Side-chain preferences at a nanobody interface with an anti-sigma factor antagonist

The surface covered by the binder is a largely helical face of an anti-sigma factor antagonist from Sphingomonadales. It is rich in leucine and bordered by lysines and by loops that carry further charged residues. The binder is a nanobody, and each step makes one or more substitutions in the parent sequence, the best design up to that point. All structures and effects on binding are computed, and none is measured.

Target sequence: MSDPNLIRVEHPRLDAAIAPAFKDEVTTRVAQGERRVLLDLSAVQFMDSTGLGVLVSLLKRMGGDGRIAVIGAGPAVLKLLQLTRLDTLFAICGSEDEARDALRG

Starting nanobody: QVQLVESGGGLVQPGGSLRLSCAASGSIFSVIGRGWYRQAPGKQRELVAHILLDDFTNYADSVKGRFTISRDNAKNTVYLQMNSLKPEDTAVYYCNEVHLESGRDDGYPGEVYESWGQGTQVTVSS

Backbone model:
Amino acid sequence: MSDPNLIRVEHPRLDAAIAPAFKDEVTTRVAQGERRVLLDLSAVQFMDSTGLGVLVSLLKRMGGDGRIAVIGAGPAVLKLLQLTRLDTLFAICGSEDEARDALRG
Amino acid sequence: QVQLVESGGGLVQPGGSLRLSCAASGSIFSVIGRGWYRQAPGKQRELVAHILLDDFTNYADSVKGRFTISRDNAKNTVYLQMNSLKPEDTAVYYCNEVHLESGRDDGYPGEVYESWGQGTQVTVSS
Repeated sequence: MSDPNLIRVEHPRLDAAIAPAFKDEVTTRVAQGERRVLLDLSAVQFMDSTGLGVLVSLLKRMGGDGRIAVIGAGPAVLKLLQLTRLDTLFAICGSEDEARDALRG
Repeated sequence: QVQLVESGGGLVQPGGSLRLSCAASGSIFSVIGRGWYRQAPGKQRELVAHILLDDFTNYADSVKGRFTISRDNAKNTVYLQMNSLKPEDTAVYYCNEVHLESGRDDGYPGEVYESWGQGTQVTVSS
């Protein structure tokens, strides 16, 4: 068992100013065939459509066999994931330990 | 103010096909997702298909391989092609849009919300 690829988003705003840098980070750190990603959104206070687009790109990059666990999402980000139904594609977890457990499957 | 108008519903025999359309009017700049939900009598409204940013699609398992969502951005219209229809597909089908309005520059969170159409009836019976 290997540790999941942990991506801590250290930007308080995932908007047009940050999205290119965030996308570059994701592309560099998440290889094709990556099976498990732990995404830490605890620092994120705001996300617009460009930030959401990076999350969609991550899903596309991992393909159908990849698993993503999300921790630290605040209420606004959670509602966004729920209304877009991305919550059915991510494991929404309350802690890093819970996320690592969800990804072990 | 966004208005969503569904069309294309009706009565069809098992194995038949229908194409639903949903035209949006009003401001569409904040739209990040479009899709279809359905509600059969006595049941909760359920997702059928969504198309999101960059044409990312999400389908309910019960319709995969039979239904296809698509869009025509020039017409602000989303479509649902429904093939191989079964009696269990009988429901009112609702068009859905998800909006994400950007927050202010001072870090105020953006606001996400949904808009719904009035629904169109699809009935599959012999």

Numbering is sequential along each chain and follows no antibody scheme. In the starting model, Ile32 of CDR1 lies against target Ser49, Leu52 and Thr84. In CDR2, Phe56 rests among target Val56, Leu59, Lys60 and Leu89, while Asp54 forms a salt bridge with that lysine. CDR3 covers target Leu80 and Leu83, mainly through Val98, Leu100 and Val112.

In a word, the prediction for the first step, R104K, is worse. Arg104 of CDR3 only grazes target Arg13, and the lysine makes no consistent contact. The charge is conserved, and so faint a contact does not explain the result. Arginine is retained.

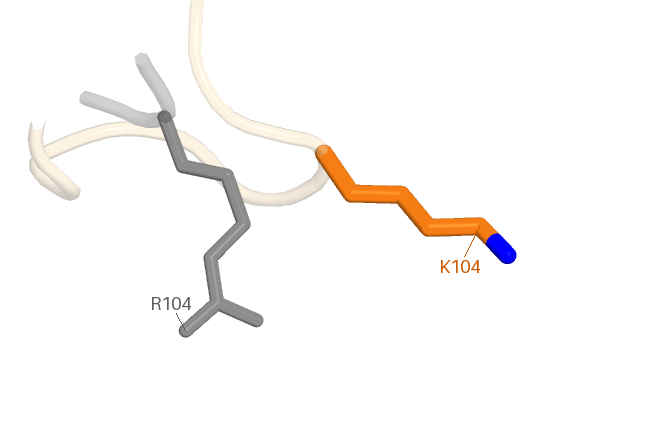
R104K, with the old binder laid onto the new pose, the old side chain in gray and the new in orange; target residues, blue in close-ups, are too distant to appear here. The close-ups each come from a single predicted structure, whose polar contacts are dashed; the text counts only contacts that most of the models share.

The computed binding verdict on Y108D/P109R is an improvement. In CDR3, Tyr108 has no stable partner and Pro109 only brushes target Phe46. After substitution, Asp108 lightly touches target Arg13 and Phe46, and Arg109 lies against target Ala76. An acid near an arginine and a longer reach from position 109 could both help, although their shares cannot be separated. Both enter the parent sequence.

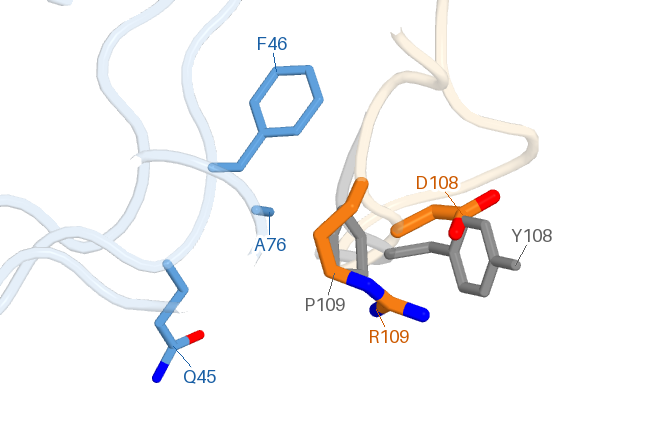
Y108D/P109R beside target Gln45, Phe46 and Ala76.

F56W can be called a heavy loss for predicted binding. Binder Phe56 fits among target Val56, Leu59, Lys60 and Leu89, whereas the tryptophan variant cannot be placed reliably on the target. Both residues are aromatic, which suggests that the site does not accommodate the size or shape of an indole. Phenylalanine stays.

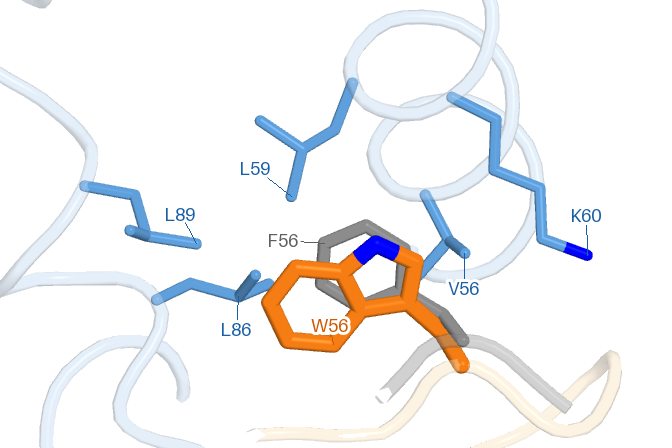
F56W among target Val56, Leu59, Lys60, Leu86 and Leu89.

Owing to I32L/G110Y, the modelled complex weakens greatly. In the parent sequence, Ile32 contacts target Leu52 and Thr84, and Gly110 of CDR3 skims target Phe46. The variant has no dependable binding arrangement. Moving the branch point at position 32 or adding a ring at 110 might crowd the interface, and neither substitution is kept.

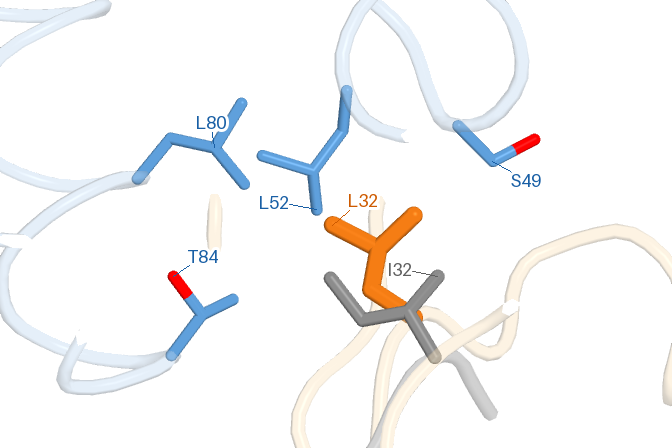
I32L with target Ser49, Leu52, Leu80 and Thr84.

The next change is I32V, and its predicted effect is a tighter hold on the target. Valine keeps the contact with target Leu52 and gives up Thr84, which binder Val98 now meets. It retains the beta branch of isoleucine with one carbon fewer, and may thus let neighbouring residues settle closer. Val32 is carried forward.

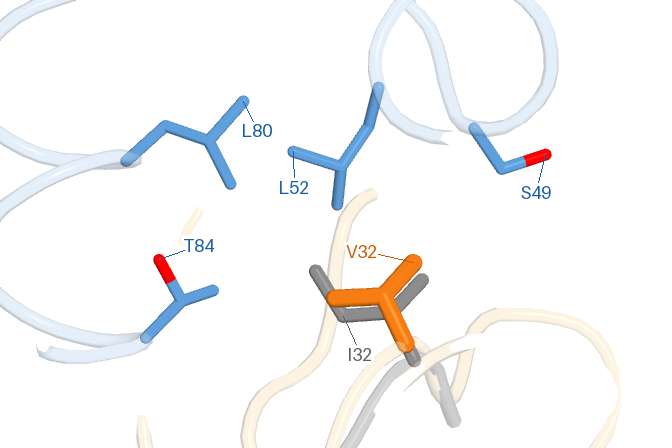
I32V with target Ser49, Leu52, Leu80 and Thr84.

Summed up briefly, V98K/D108E is predicted to be far worse. Binder Val98 sits on target Leu83 and Thr84, and Asp108 lies at the fringe near target Arg13 and Phe46; the variant yields no trustworthy complex. A long, charged lysine against a leucine is a plausible cause, but the lengthened acid is not tested separately. The parent sequence stands.

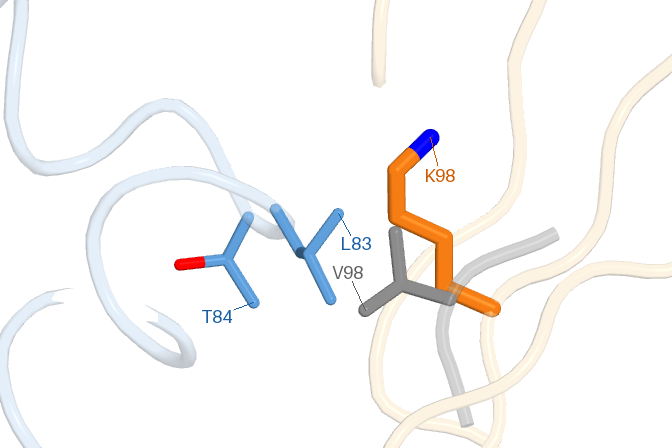
V98K beside target Leu83 and Thr84.

For V98T, the verdict is sharply worsened binding in the model. Threonine still touches target Leu83 and even hydrogen bonds to its backbone, but loses the contact with Thr84. Because it nearly matches valine in shape, the likely problem is the replacement of a methyl by a hydroxyl, whose new bond may not repay the cost of leaving water. Val98 remains.

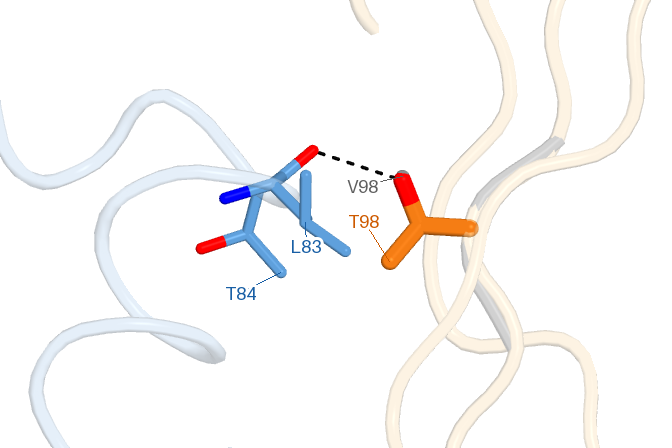
V98T beside target Leu83 and Thr84.

G110T/V112A counts as a win for predicted binding. Where Gly110 only skims target Phe46, Thr110 hydrogen bonds to the backbone of target Met47 and rests against Met47 and Ala76. Ala112 keeps the backbone hydrogen bond to target Lys79 and the contact with Leu80, but sheds valine's packing against Lys79 and Leu83. Elsewhere in CDR3, Ser102 gains a hydrogen bond to the Met47 backbone and a contact with target Asp48, and Arg104 forms a salt bridge with target Asp15. Together the substitutions appear to seat CDR3 more closely on the target's loops, and both are adopted.

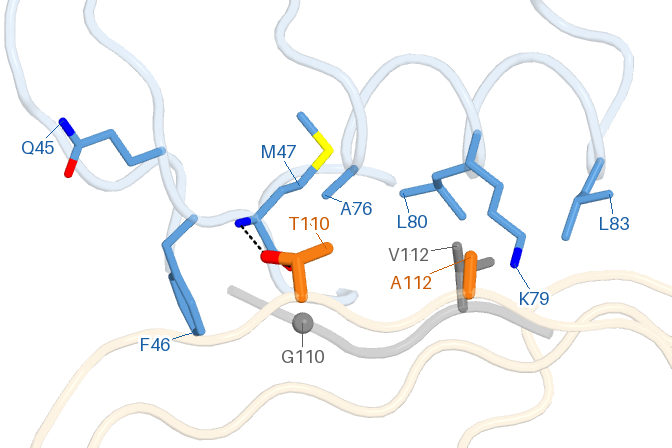
G110T/V112A with target Phe46, Met47, Ala76, Lys79, Leu80 and Leu83.

With D108Y/A112V, the complex is expected to weaken. In the parent sequence, Asp108 now lies against target Arg13 and Phe46 and forms a salt bridge with the arginine. Tyrosine instead contacts target Pro12, Arg13 and Gln45, without charge pairing, while Val112 recovers its former packing. Other contacts appear, including a backbone hydrogen bond from binder Gly107 to Arg13, but binder Arg104 loses target Asp15 and binder Asn58 leaves target Leu89. The gains seemingly fail to offset the lost salt bridges, and both reversions are discarded.

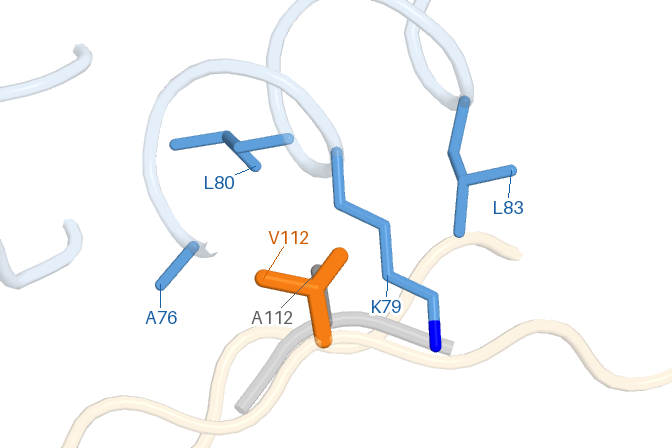
A112V with target Ala76, Lys79, Leu80 and Leu83.

The change S30V/L100M gives a looser computed hold. Ser30 of CDR1 has no regular contact, and valine there scarcely reaches target Ser49. Met100 keeps leucine's contacts with target Asp48 and Leu80 and adds Ser49. Meanwhile binder Leu53 loses Ser49, and binder Ser102 loses both target Phe46 and its hydrogen bond to Met47. These indirect losses may outweigh the additions, and the pair is dropped.

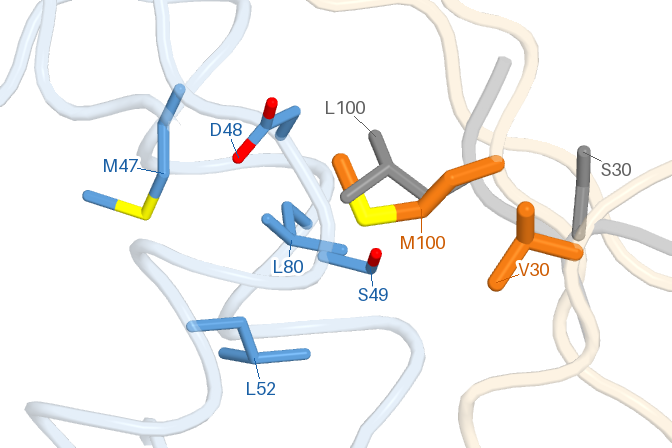
S30V/L100M with target Met47, Asp48, Ser49, Leu52 and Leu80.

In short, the prediction for F56D/D108V is much worse. The pair removes the ring that sits among target Val56, Leu59, Lys60 and Leu89, along with the acid that pairs with target Arg13, and no credible placement remains. A small carboxylate is poorly suited to a hydrophobic patch, although either substitution could contribute. Neither is kept.

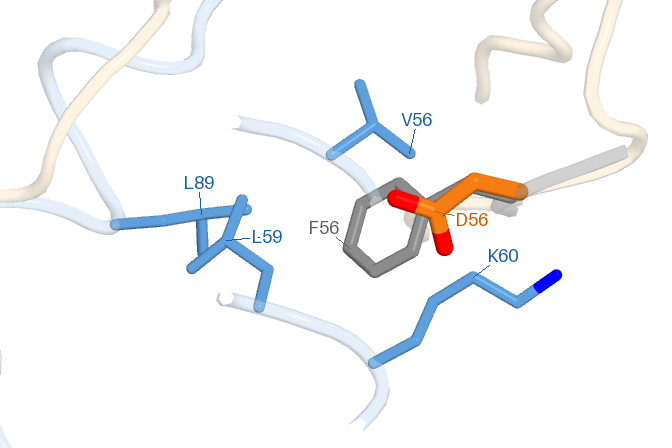
F56D, with the variant laid onto the earlier design's pose, among target Val56, Leu59, Lys60 and Leu89.

The verdict on D54G/L100M is that modelled binding worsens. Gly54 preserves the backbone hydrogen bond to target Lys60 but cannot form the salt bridge. Met100 again reaches target Ser49, and binder Ser102 again loses target Phe46 and Met47, while binder Val98 parts from target Thr84. Both the missing charge and the disturbed CDR3 are possible causes. The parent sequence is unchanged.

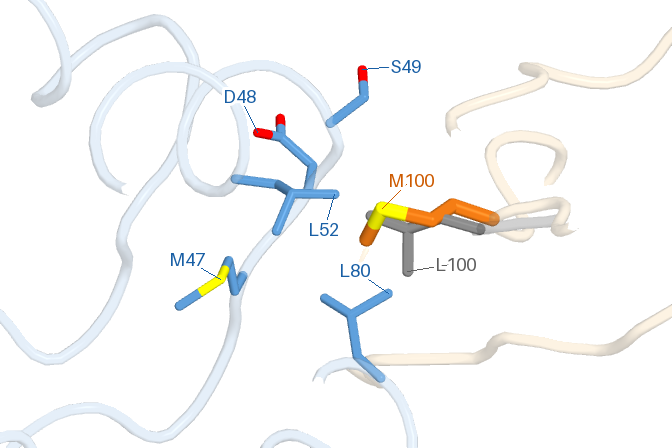
L100M, from the D54G/L100M variant, with target Met47, Asp48, Ser49, Leu52 and Leu80.

L100M alone can be called a loss for predicted binding. Methionine adds target Ser49 to leucine's contacts, and binder Val32 also gains it, but binder Leu53 loses that serine and Ser102 loses its Phe46 contact and Met47 hydrogen bond. This step shows that methionine suffices for the Ser102 losses seen in both earlier pairs, perhaps because its longer chain shifts the loop. Leu100 stays.

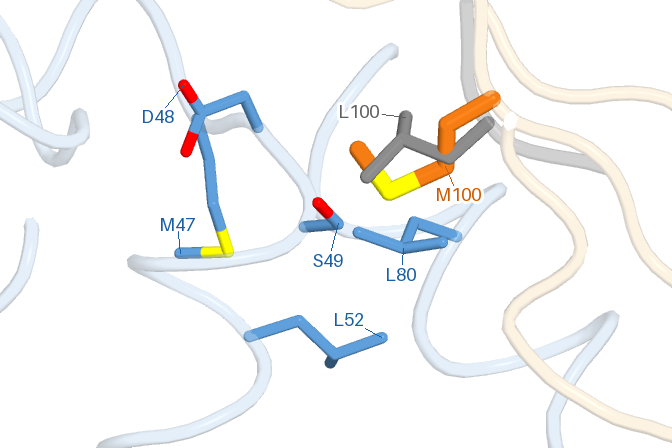
L100M alone, with target Met47, Asp48, Ser49, Leu52 and Leu80.

As a result of L53G/D108N, the computed complex weakens. Glycine in CDR2 gives up leucine's packing against target Ser49 and Leu52, and neutral Asn108 only grazes target Arg13, with no salt bridge. Binder Asp54 loses its bonds to target Lys60, although Asp55 takes over the charge pairing, and Ser102 loses its hydrogen bond to target Met47. Packing and charge are removed together, so the cost cannot be assigned to either. Both substitutions are set aside.

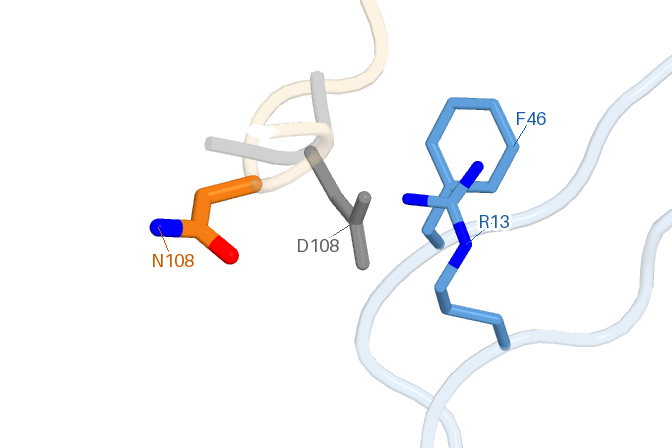
D108N beside target Arg13 and Phe46.

The change L52K/E114Y is predicted to leave a far looser hold. The binder's own Leu52, in CDR2, lies on target Thr84 and Leu86, and Glu114 of CDR3 lies on target Leu83. The variant's position is too uncertain for its contacts to be read. Lysine would bring a positive charge to a mostly nonpolar site beside target Arg85, but the bulk of tyrosine may also matter. The pair is not adopted.

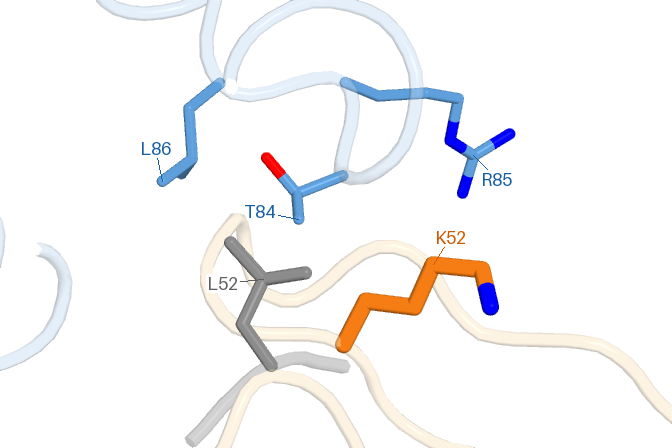
L52K beside target Thr84, Arg85 and Leu86.

Put briefly, F56R/G103R is far worse in the model. Phe56 occupies the patch around target Leu59 and Leu89, whereas Gly103 of CDR3 merely brushes target Phe46; with arginine at both, no convincing complex forms. The result is consistent with a need for phenylalanine at position 56, although lost flexibility at 103 cannot be excluded. Neither substitution is carried forward.

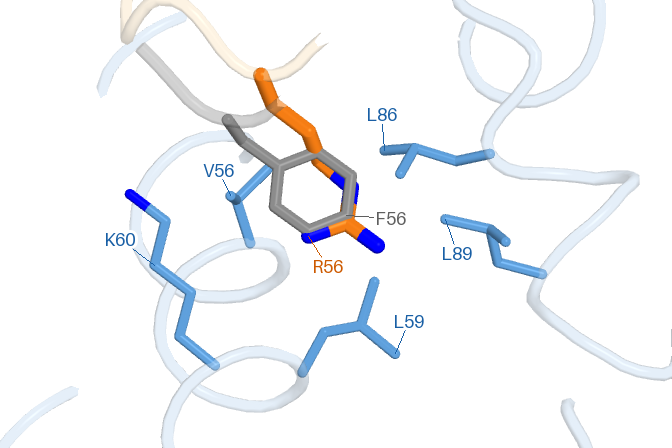
F56R among target Val56, Leu59, Lys60, Leu86 and Leu89.

The best design overall is therefore I32V/Y108D/P109R/G110T/V112A. It is predicted to bind far better than the starting nanobody, and its interface is modelled with confidence.

Final nanobody: QVQLVESGGGLVQPGGSLRLSCAASGSIFSVVGRGWYRQAPGKQRELVAHILLDDFTNYADSVKGRFTISRDNAKNTVYLQMNSLKPEDTAVYYCNEVHLESGRDDGDRTEAYESWGQGTQVTVSS

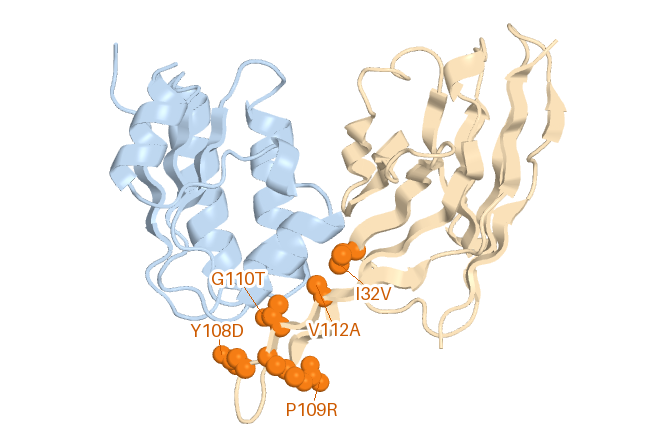
The whole final complex, with the target in pale blue, the binder in pale orange and the side chains that differ from the start as orange spheres.

Against this target, the predictions favor closely fitted nonpolar side chains over the helices. These are binder Phe56 in the patch around target Leu59 and Leu89, Val98 on target Leu83 and Thr84, Leu100 on target Leu80, and a compact Val32 on target Leu52. The binder's Leu52 and Leu53 extend this surface, although they are varied only alongside other positions.

Around that core, the predictions favor acids at binder positions 54 and 108, facing target Lys60 and Arg13, and arginine at 104, facing target Asp15. They also favor threonine at 110 together with a small alanine at 112, a combination in which binder Thr110 and Ser102 both hydrogen bond to the backbone of target Met47. They argue against charge or added polarity in the core, against removing the peripheral acids, and against seemingly conservative exchanges such as tryptophan at 56, threonine at 98 and methionine at 100.